# Side-chain replacements in a nanobody against an ArnR1-like protein

The target was an ArnR1-like winged helix-turn-helix domain-containing protein from Ignisphaera aggregans.

Target sequence: MALELSKKSIPPQITVLVVIARHDNITLKQLFEIVKHQERSSILSYSAMDELSKDLNVLLLLGLVRENDGKYSLTEKGRMIVEKVLKNYNNSIR

Starting nanobody, numbered sequentially along the chain: QVQLVESGGGLVQAGGSLRLSCAASGSTFNVFIMGWYRQAPGKQRELVAAIILDSFITYADSVKGRFTLSRDNAKNTVYLQMNSLKPEDTAVYYCNVNLNRGYWGQGTQVTVSS

In silico complex, binder last:
Amino acid sequence: MALELSKKSIPPQITVLVVIARHDNITLKQLFEIVKHQERSSILSYSAMDELSKDLNVLLLLGLVRENDGKYSLTEKGRMIVEKVLKNYNNSIR
Amino acid sequence: QVQLVESGGGLVQAGGSLRLSCAASGSTFNVFIMGWYRQAPGKQRELVAAIILDSFITYADSVKGRFTLSRDNAKNTVYLQMNSLKPEDTAVYYCNVNLNRGYWGQGTQVTVSS
């Protein structure tokens, strides 16, 4: 229980959703600069733009993200997922 | 880290059914997304079905109405019930957790004969 609260690791793909929620209509390049710098530990980070692009494609297929003219935004489902993730983290942090 | 074990694949005739399972084991962690992907020879790996936060289930259009994804949260296990199987469903099926590139199972072969 305490380990889960203090050691909880958000998967990088979920971090991508959270960043898109805060930076609507973000380009792949802009997004990479943010998610590359967020994780400097041995815990997952994006080392190459290609890796991020592959994960974005899966998020598009899941219907969580939409792309328009090279810019990414959350769908309604994506926003709901981010809200649930952030709610779960708030419930875990005391 | 996390190990994924897929099972339930095999050879089946068109119109038949198979049930795949994927059990996640290893370190305790939050599972936000768990799902199935497949890869046929010469093709790219594609999403089949995924469950997100125990609430949102999504399916590829090609399997909607035929495949059903379910999850046993107590066991960190997902099941893919595949009904009305077609030869085009032939592929290696992979389980993935949290969309992590390093958390794939070894895959289970599904072969649907005509």
């Amino acid at each position: 229980m305490a380990l889960e609260l203090s050691k909880k690791s958000i998967p990088p793909q979920i971090t991508v959703l959270v960043v898109i929620a805060r930076h609507d209509n973000i380009t792949l390049k802009q997004l990479f600069e943010i998610v590359k710098h967020q994780e400097r530990s041995s815990i997952l980070s994006y080392s190459a733009m290609d890796e991020l692009s592959k994960d974005l494609n899966v998020l598009l297929l899941l219907g969580l993200v939409r792309e328009n003219d090279g810019k990414y935004s959350l769908t309604e489902k994506g926003r709901m997922i981010v809200e649930k993730v952030l709610k779960n983290y708030n419930n875990s942090i005391r | 880290q996390v190990q994924l074990v897929e099972s339930g694949g095999g050879l089946v005739q068109a119109g038949g059914s198979l049930r795949l399972s994927c059990a996640a084991s290893g370190s305790t962690f939050n599972v936000f997304i768990m799902g199935w992907y497949r890869q046929a020879p010469g093709k790219q790996r594609e999403l089949v079905a995924a469950i997100i936060l125990d609430s949102f289930i999504t399916y590829a259009d090609s399997v909607k109405g035929r495949f059903t994804l379910s999850r046993d949260n107590a066991k960190n296990t997902v099941y893919l019930q595949m009904n009305s199987l077609k030869p085009e469903d032939t592929a290696v099926y992979y389980c993935n957790v949290n969309l992590n590139r390093g958390y794939w199972g070894q895959g289970t072969q599904v072969t649907v004969s005509s």

All structures and effects on binding described here were computed, and none was measured experimentally.

## F56S

Phe56 in CDR2 lay against the target's helical residues Met80, Ile81 and Lys84. Its replacement by serine ranked far better, and this mutant became the working design. Ser56 hydrogen-bonded to target Lys77, and the binder shifted, bringing its Asn30, Phe32 and Leu99 against target Pro11, Gln13 and Asp55, respectively. The rigid ring may have hindered this seating.

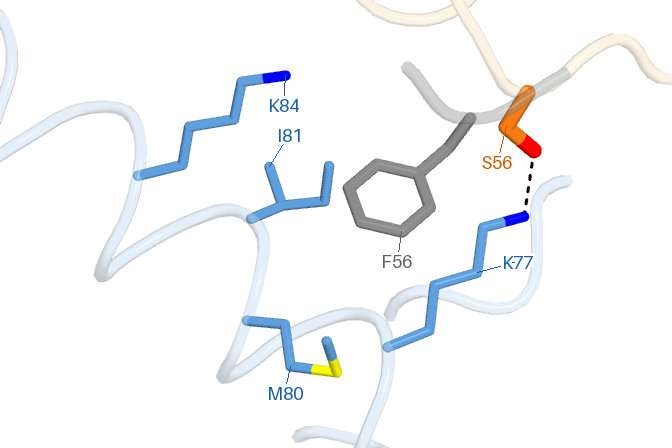
F56S near target Lys77, Met80, Ile81 and Lys84, with the old side chain gray, the new one orange and target residues blue. Dashes in these pictures mark polar contacts in a single prediction; the text follows the consensus of the predictions, so the two can differ.

## V31R

Val31 in CDR1 only grazed target Leu5. Arginine here was computed to be strongly unfavorable. It found no stable partner, and the binder moved, losing the contacts just gained with target Pro11, Gln13 and Lys77. The long, charged side chain may have disturbed CDR1 indirectly.

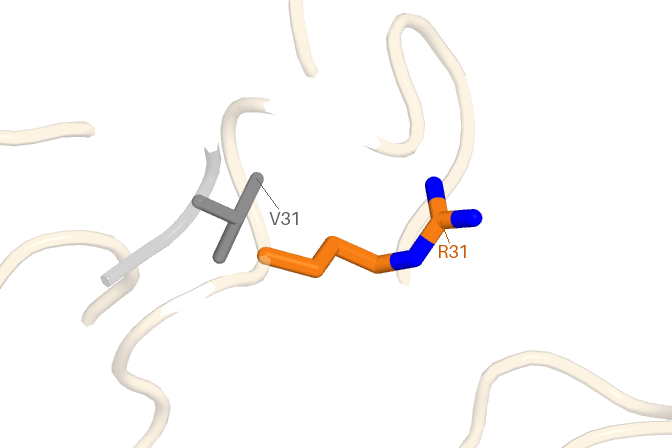
V31R, with no target residue close enough to be drawn.

## N30S, I52F and N100I

Asn30 in CDR1 touched target Leu5 and Pro11 and hydrogen-bonded to Tyr89. Ile52 in CDR2 met target Leu62, Leu64 and Ile81, while Asn100 in CDR3 touched target Lys54 and hydrogen-bonded to Asp55. The modelled interface deteriorated sharply. Ser30 had no lasting contact, Phe52 additionally reached target Lys77, and Ile100 lay against target Pro11. Lost hydrogen bonds and added bulk were both plausible causes.

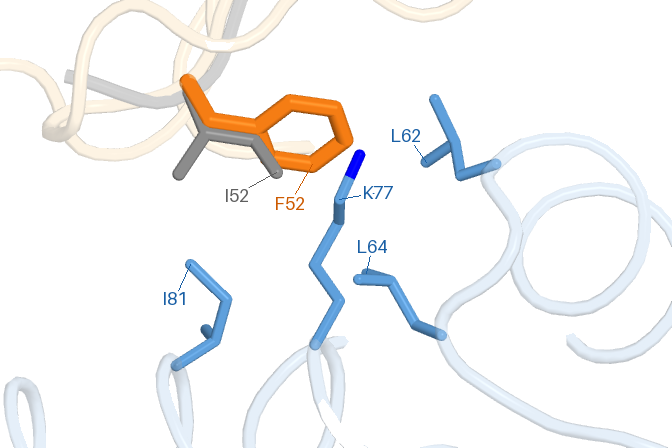
I52F near target Leu62, Leu64, Lys77 and Ile81, with the old binder laid onto the new pose.

## N98S

Asn98 in CDR3 formed a backbone hydrogen bond with target Gln13. The serine mutant ranked much worse. Ser98 still hydrogen-bonded to that glutamine, but the pose changed, separating binder Asn30 from target Pro11 and binder Asn100 from target Lys54. Asparagine may have supported the shape of CDR3, although the contacts did not explain so large an effect.

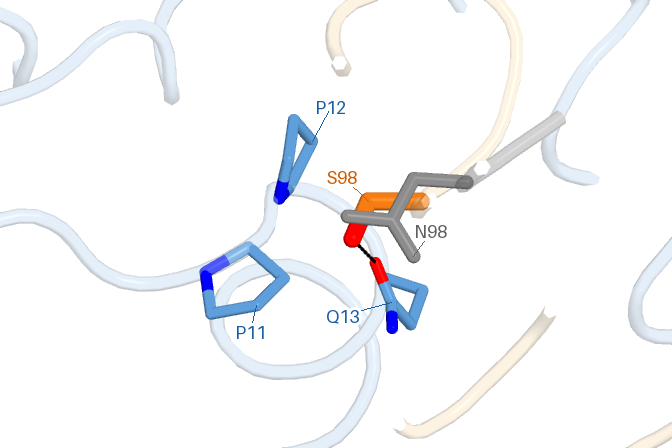
N98S beside target Pro11, Pro12 and Gln13.

## T28S, F32I and S56K

In CDR1, Thr28 brushed target Ser9, whereas Phe32 reached Pro11, Gln13, Ile14, Leu17 and Ile81. Ser56 held its hydrogen bond to target Lys77. The combination was computed to be highly unfavorable. Ser28 remained peripheral, Ile32 retained only target Ile14, and Lys56 lay against target Leu62. Isoleucine probably underfilled the ring's hydrophobic site, though a positive charge near the target's lysines could also have contributed.

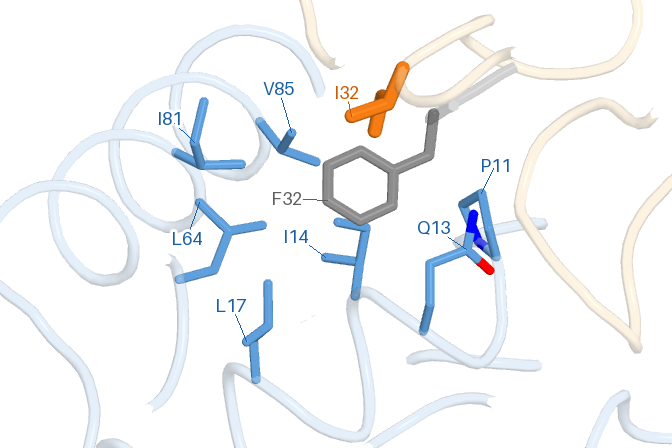
F32I among target Pro11, Gln13, Ile14, Leu17, Ile81 and Val85.

## T28I and R101K

Thr28 was only marginally in contact with target Ser9. Arg101 in CDR3 touched target Pro12 and Tyr46, hydrogen-bonded to Ser45 and Asp55, and formed a salt bridge with Glu51. The ranking was essentially unchanged, and the mutant was not adopted. Ile28 had no steady partner, while Lys101 reproduced the arginine's interactions, suggesting that the guanidinium group was dispensable.

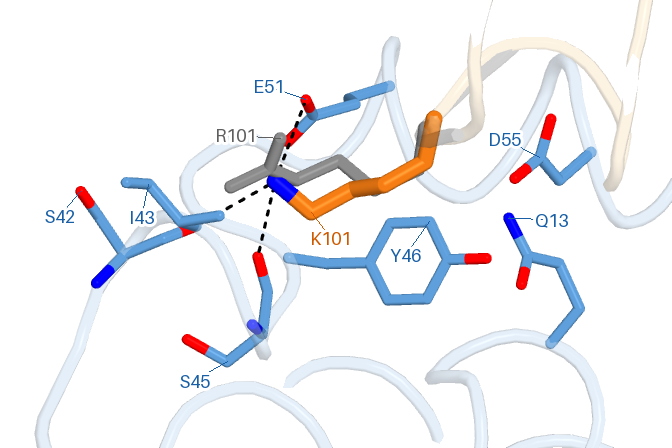
R101K near target Ser45, Tyr46, Glu51 and Asp55.

## F29H, N100D and R101N

Phe29 in CDR1 rested against target Pro11 and Leu44. Asn100 engaged target Lys54 and Asp55, and Arg101 paired with target Glu51. Together, the replacements were computed to be neutral and were not retained. His29 merely grazed target Tyr89, while Asp100 and Asn101 kept backbone hydrogen bonds with target Asp55. The salt bridge disappeared, so it was apparently either unnecessary or compensated for.

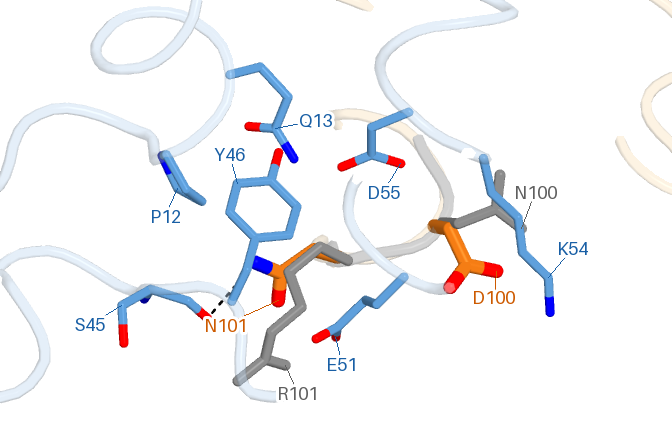
R101N and N100D near target Gln13, Ser45, Tyr46, Glu51, Lys54 and Asp55.

## F29Y

Tyrosine added a hydroxyl to Phe29, the ring adjoining target Pro11 and Leu44. This mutant ranked about level with the working design, which was kept. In a shifted pose, Tyr29 met target Tyr89 and Ser92, seemingly trading one surface for a comparable one.

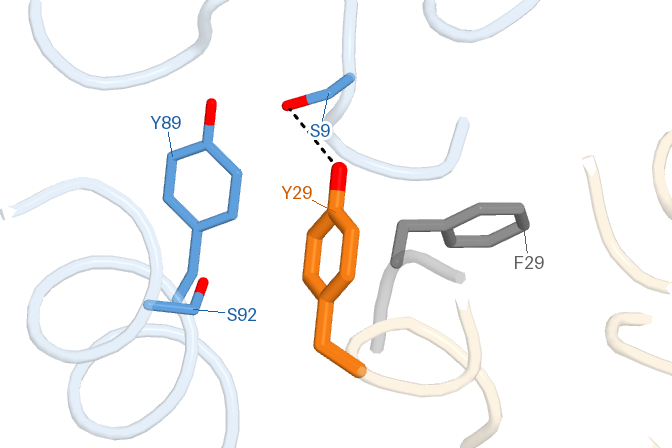
F29Y near target Ser9, Tyr89 and Ser92, with the old binder laid onto the new pose.

## T28A and I52R

Thr28 lay at the fringe by target Ser9, and Ile52 sat against the target's hydrophobic Leu62, Leu64 and Ile81. The mutant ranked far worse. Its binding pose could not be modelled reliably, so no new contacts were assigned. A large, charged group in that nonpolar patch was the likelier cause, although it was not tested alone.

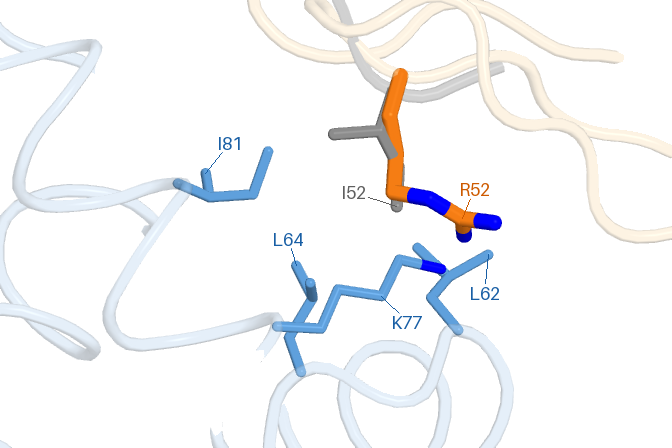
I52R near target Leu62, Leu64, Lys77 and Ile81, with the mutant laid onto the earlier design's pose.

## F29W

Phe29, next to target Pro11 and Leu44, was enlarged to tryptophan. The modelled interface neither improved nor deteriorated appreciably, and phenylalanine stayed. The binder shifted and Trp29 reached target Lys8, Tyr89 and Ser92. This position appeared exposed enough to accept different rings.

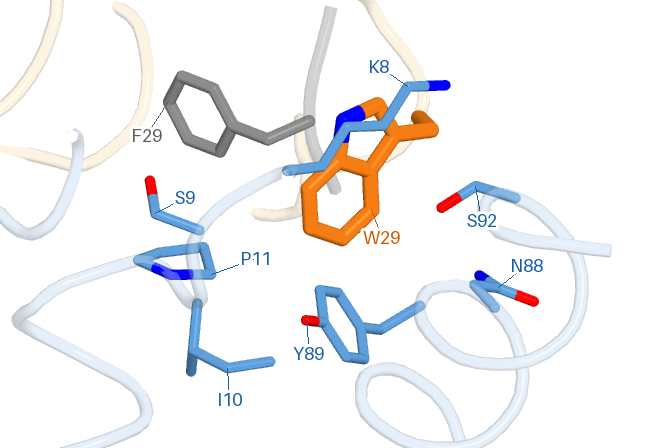
F29W near target Lys8, Pro11, Tyr89 and Ser92, with the old binder laid onto the new pose.

## N98D and N100D

These CDR3 asparagines hydrogen-bonded to the target, Asn98 with Gln13 and Asn100 with Asp55. Making both acidic was computed to be unfavorable. Asp98 touched target Ile14, Asp100 scarcely reached target Gln13, and both positions lost their hydrogen bonds. Since Asp100 had been tolerated in another combination, the likelier cause was the loss of Asn98 or the doubled negative charge near target Asp55.

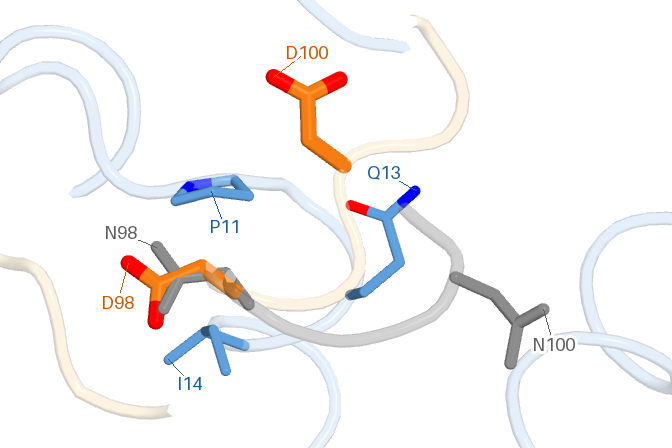
N100D and N98D near target Pro11, Gln13 and Ile14, with the old binder laid onto the new pose.

## F29Y, D54F and R101L

Phe29 contacted target Pro11 and Leu44. Asp54 in CDR2 formed a salt bridge with target Lys84, as Arg101 did with target Glu51. The modelled interface improved, and the mutant became the working design. Tyr29 made a backbone hydrogen bond with target Tyr89, Phe54 lay along target Lys84 and Asn88, and Leu101 met target Pro12, Leu44, Ser45 and Tyr46. Binder Tyr103 also reached target Leu44. F29Y alone had been neutral, suggesting that nonpolar packing at 54, 101 or both outweighed the lost salt bridges.

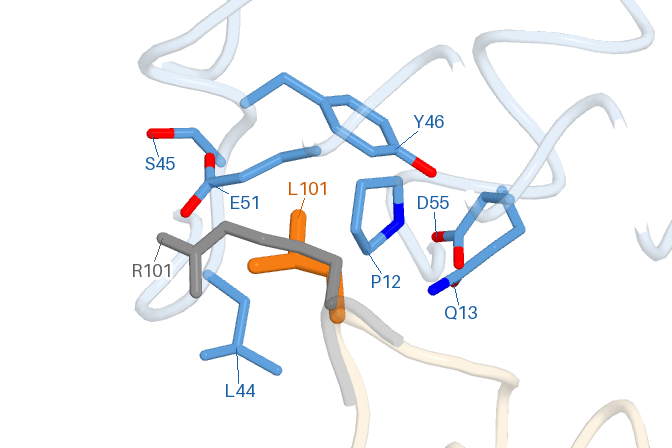
R101L near target Pro12, Leu44, Ser45, Tyr46 and Glu51.

## T58M

Thr58 in CDR2 touched target Leu62. Methionine left the ranking about the same and was not carried forward. It met the same leucine, and new CDR1 contacts near the target's N-terminus may have been offset by binder Ile52 leaving target Leu64 and Ile81.

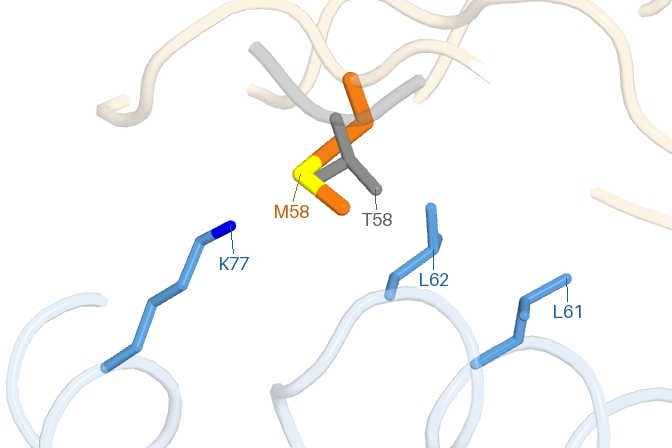
T58M beside target Leu61, Leu62 and Lys77.

## Y29I, L101V and G102F

Tyr29 hydrogen-bonded to target Tyr89, Leu101 covered target Pro12 and the Leu44–Tyr46 loop, and Gly102 in CDR3 skimmed target Gln13 and Leu44. A marked deterioration of the modelled interface followed. Ile29 only brushed target Asn88, while Val101 and Phe102 touched just Pro12. Binder Phe32 also left target Gln13, Ile14 and Leu17. The shorter valine or the bulk replacing glycine may have unseated the binder.

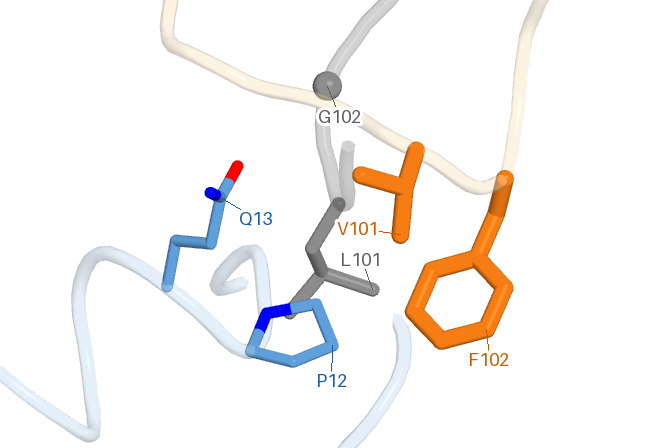
L101V and G102F near target Pro12 and Gln13, with the old binder laid onto the new pose.

## I52T and S56E

Ile52 contacted target Leu62, Leu64 and Ile81, while Ser56 by now only grazed target Lys77. The pair was computed to be favorable and entered the working design. Thr52 kept only the contact with target Leu62, and Glu56 took over Leu64 and Ile81. Binder Leu47, Phe54 and Thr58 gained contacts with target Val58, Ile81 and Leu61, respectively. The smaller threonine may have made room for glutamate, whose charge could suit the nearby target lysines, although no salt bridge was seen.

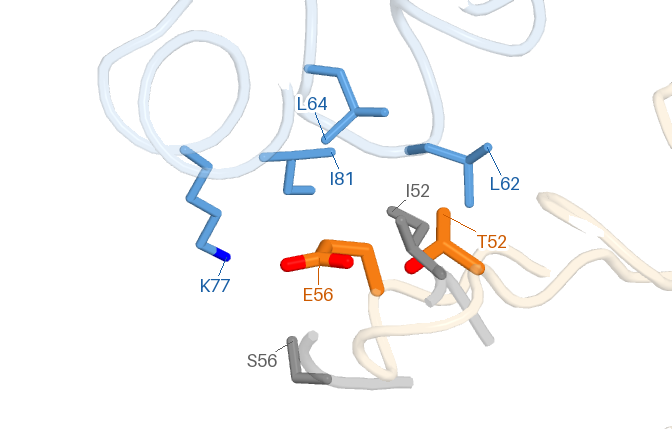
I52T and S56E near target Leu62, Leu64, Lys77 and Ile81.

## Y29N and T52V

Tyr29 now had only a glancing contact with target Pro11, and Thr52 touched target Leu62. This mutant ranked worse. Asn29 had no stable partner. Val52 regained target Leu64 and Ile81, but the recent contacts of binder Leu47, Phe54 and Thr58 were lost. Valine and threonine are similar in size, so the missing hydroxyl, or the missing ring at 29, was a likelier cause than bulk.

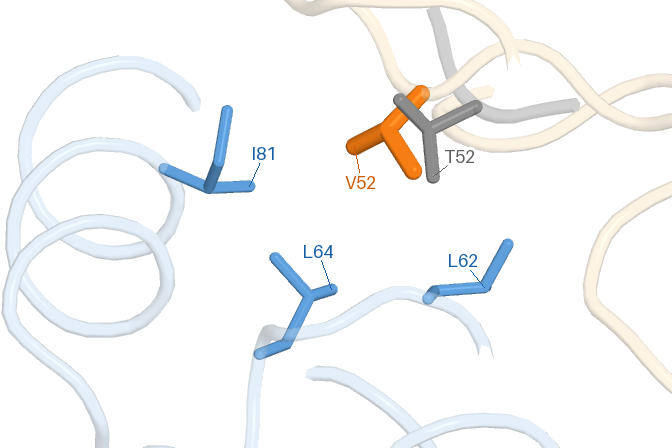
T52V beside target Leu62, Leu64 and Ile81.

## L99I

Leu99 in CDR3 lay against the target helix at Asp55, Val58 and Leu59. Its isomer had no appreciable computed effect, and leucine was retained. Ile99 kept those contacts and added target Gln13, suggesting that either branching pattern fitted.

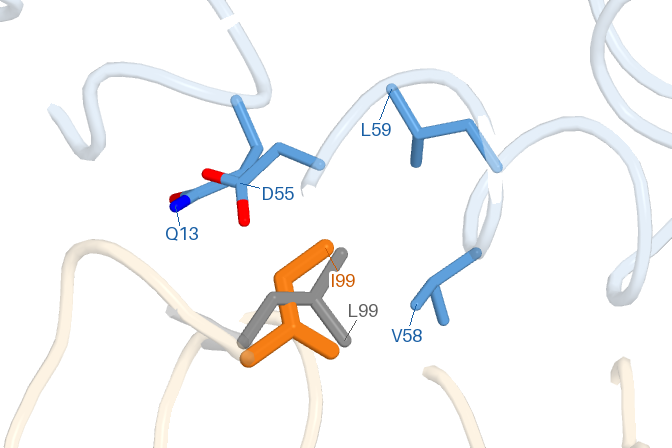
L99I near target Gln13, Asp55, Val58 and Leu59.

## Final design

The best design was the working design reached with I52T and S56E. Relative to the start, it carried F29Y, I52T, D54F, F56E and R101L. It ranked far better, and its interface was predicted with confidence.

Final sequence: QVQLVESGGGLVQAGGSLRLSCAASGSTYNVFIMGWYRQAPGKQRELVAAITLFSEITYADSVKGRFTLSRDNAKNTVYLQMNSLKPEDTAVYYCNVNLNLGYWGQGTQVTVSS

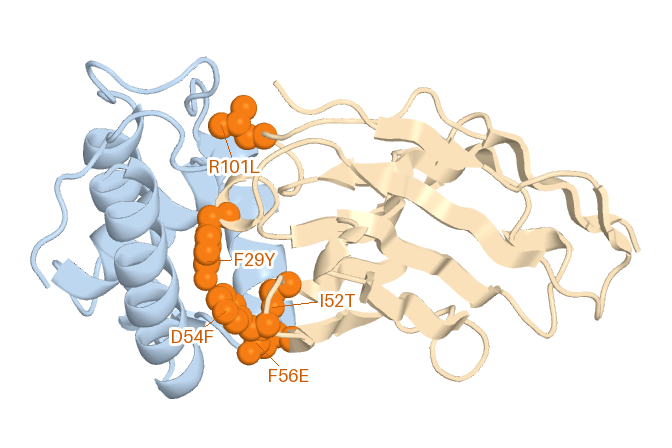
The final complex, with the target pale blue, the binder pale orange and side chains differing from the start shown as orange spheres.

## What the predictions favored

The predictions favored nonpolar coverage of the target's helices: an aromatic ring at binder position 32 against target Ile14, Leu17 and Ile81, and leucine or isoleucine at 99 against target Val58 and Leu59. In CDR3, asparagine at 98 and backbone hydrogen bonds with target Gln13 and Asp55 appeared to position the loop.

Phe54 against target Ile81, Lys84 and Val85, and Leu101 against the target's Leu44–Tyr46 loop, came with an improvement despite displacing salt bridges. Around target Leu62, Leu64 and Ile81, a small polar residue at 52 paired with glutamate at 56 was preferred. These gains arose in combinations, so individual shares remained uncertain. Position 29 accepted several aromatic rings, and 58 accepted threonine or methionine.

The clearest choices to avoid were phenylalanine at 56, arginine at 31 and serine at 98. Evidence from combined replacements also argued against bulky residues at 52 or 102, a smaller side chain at 32, valine at 101, lysine at 56, and acidic residues at both 98 and 100.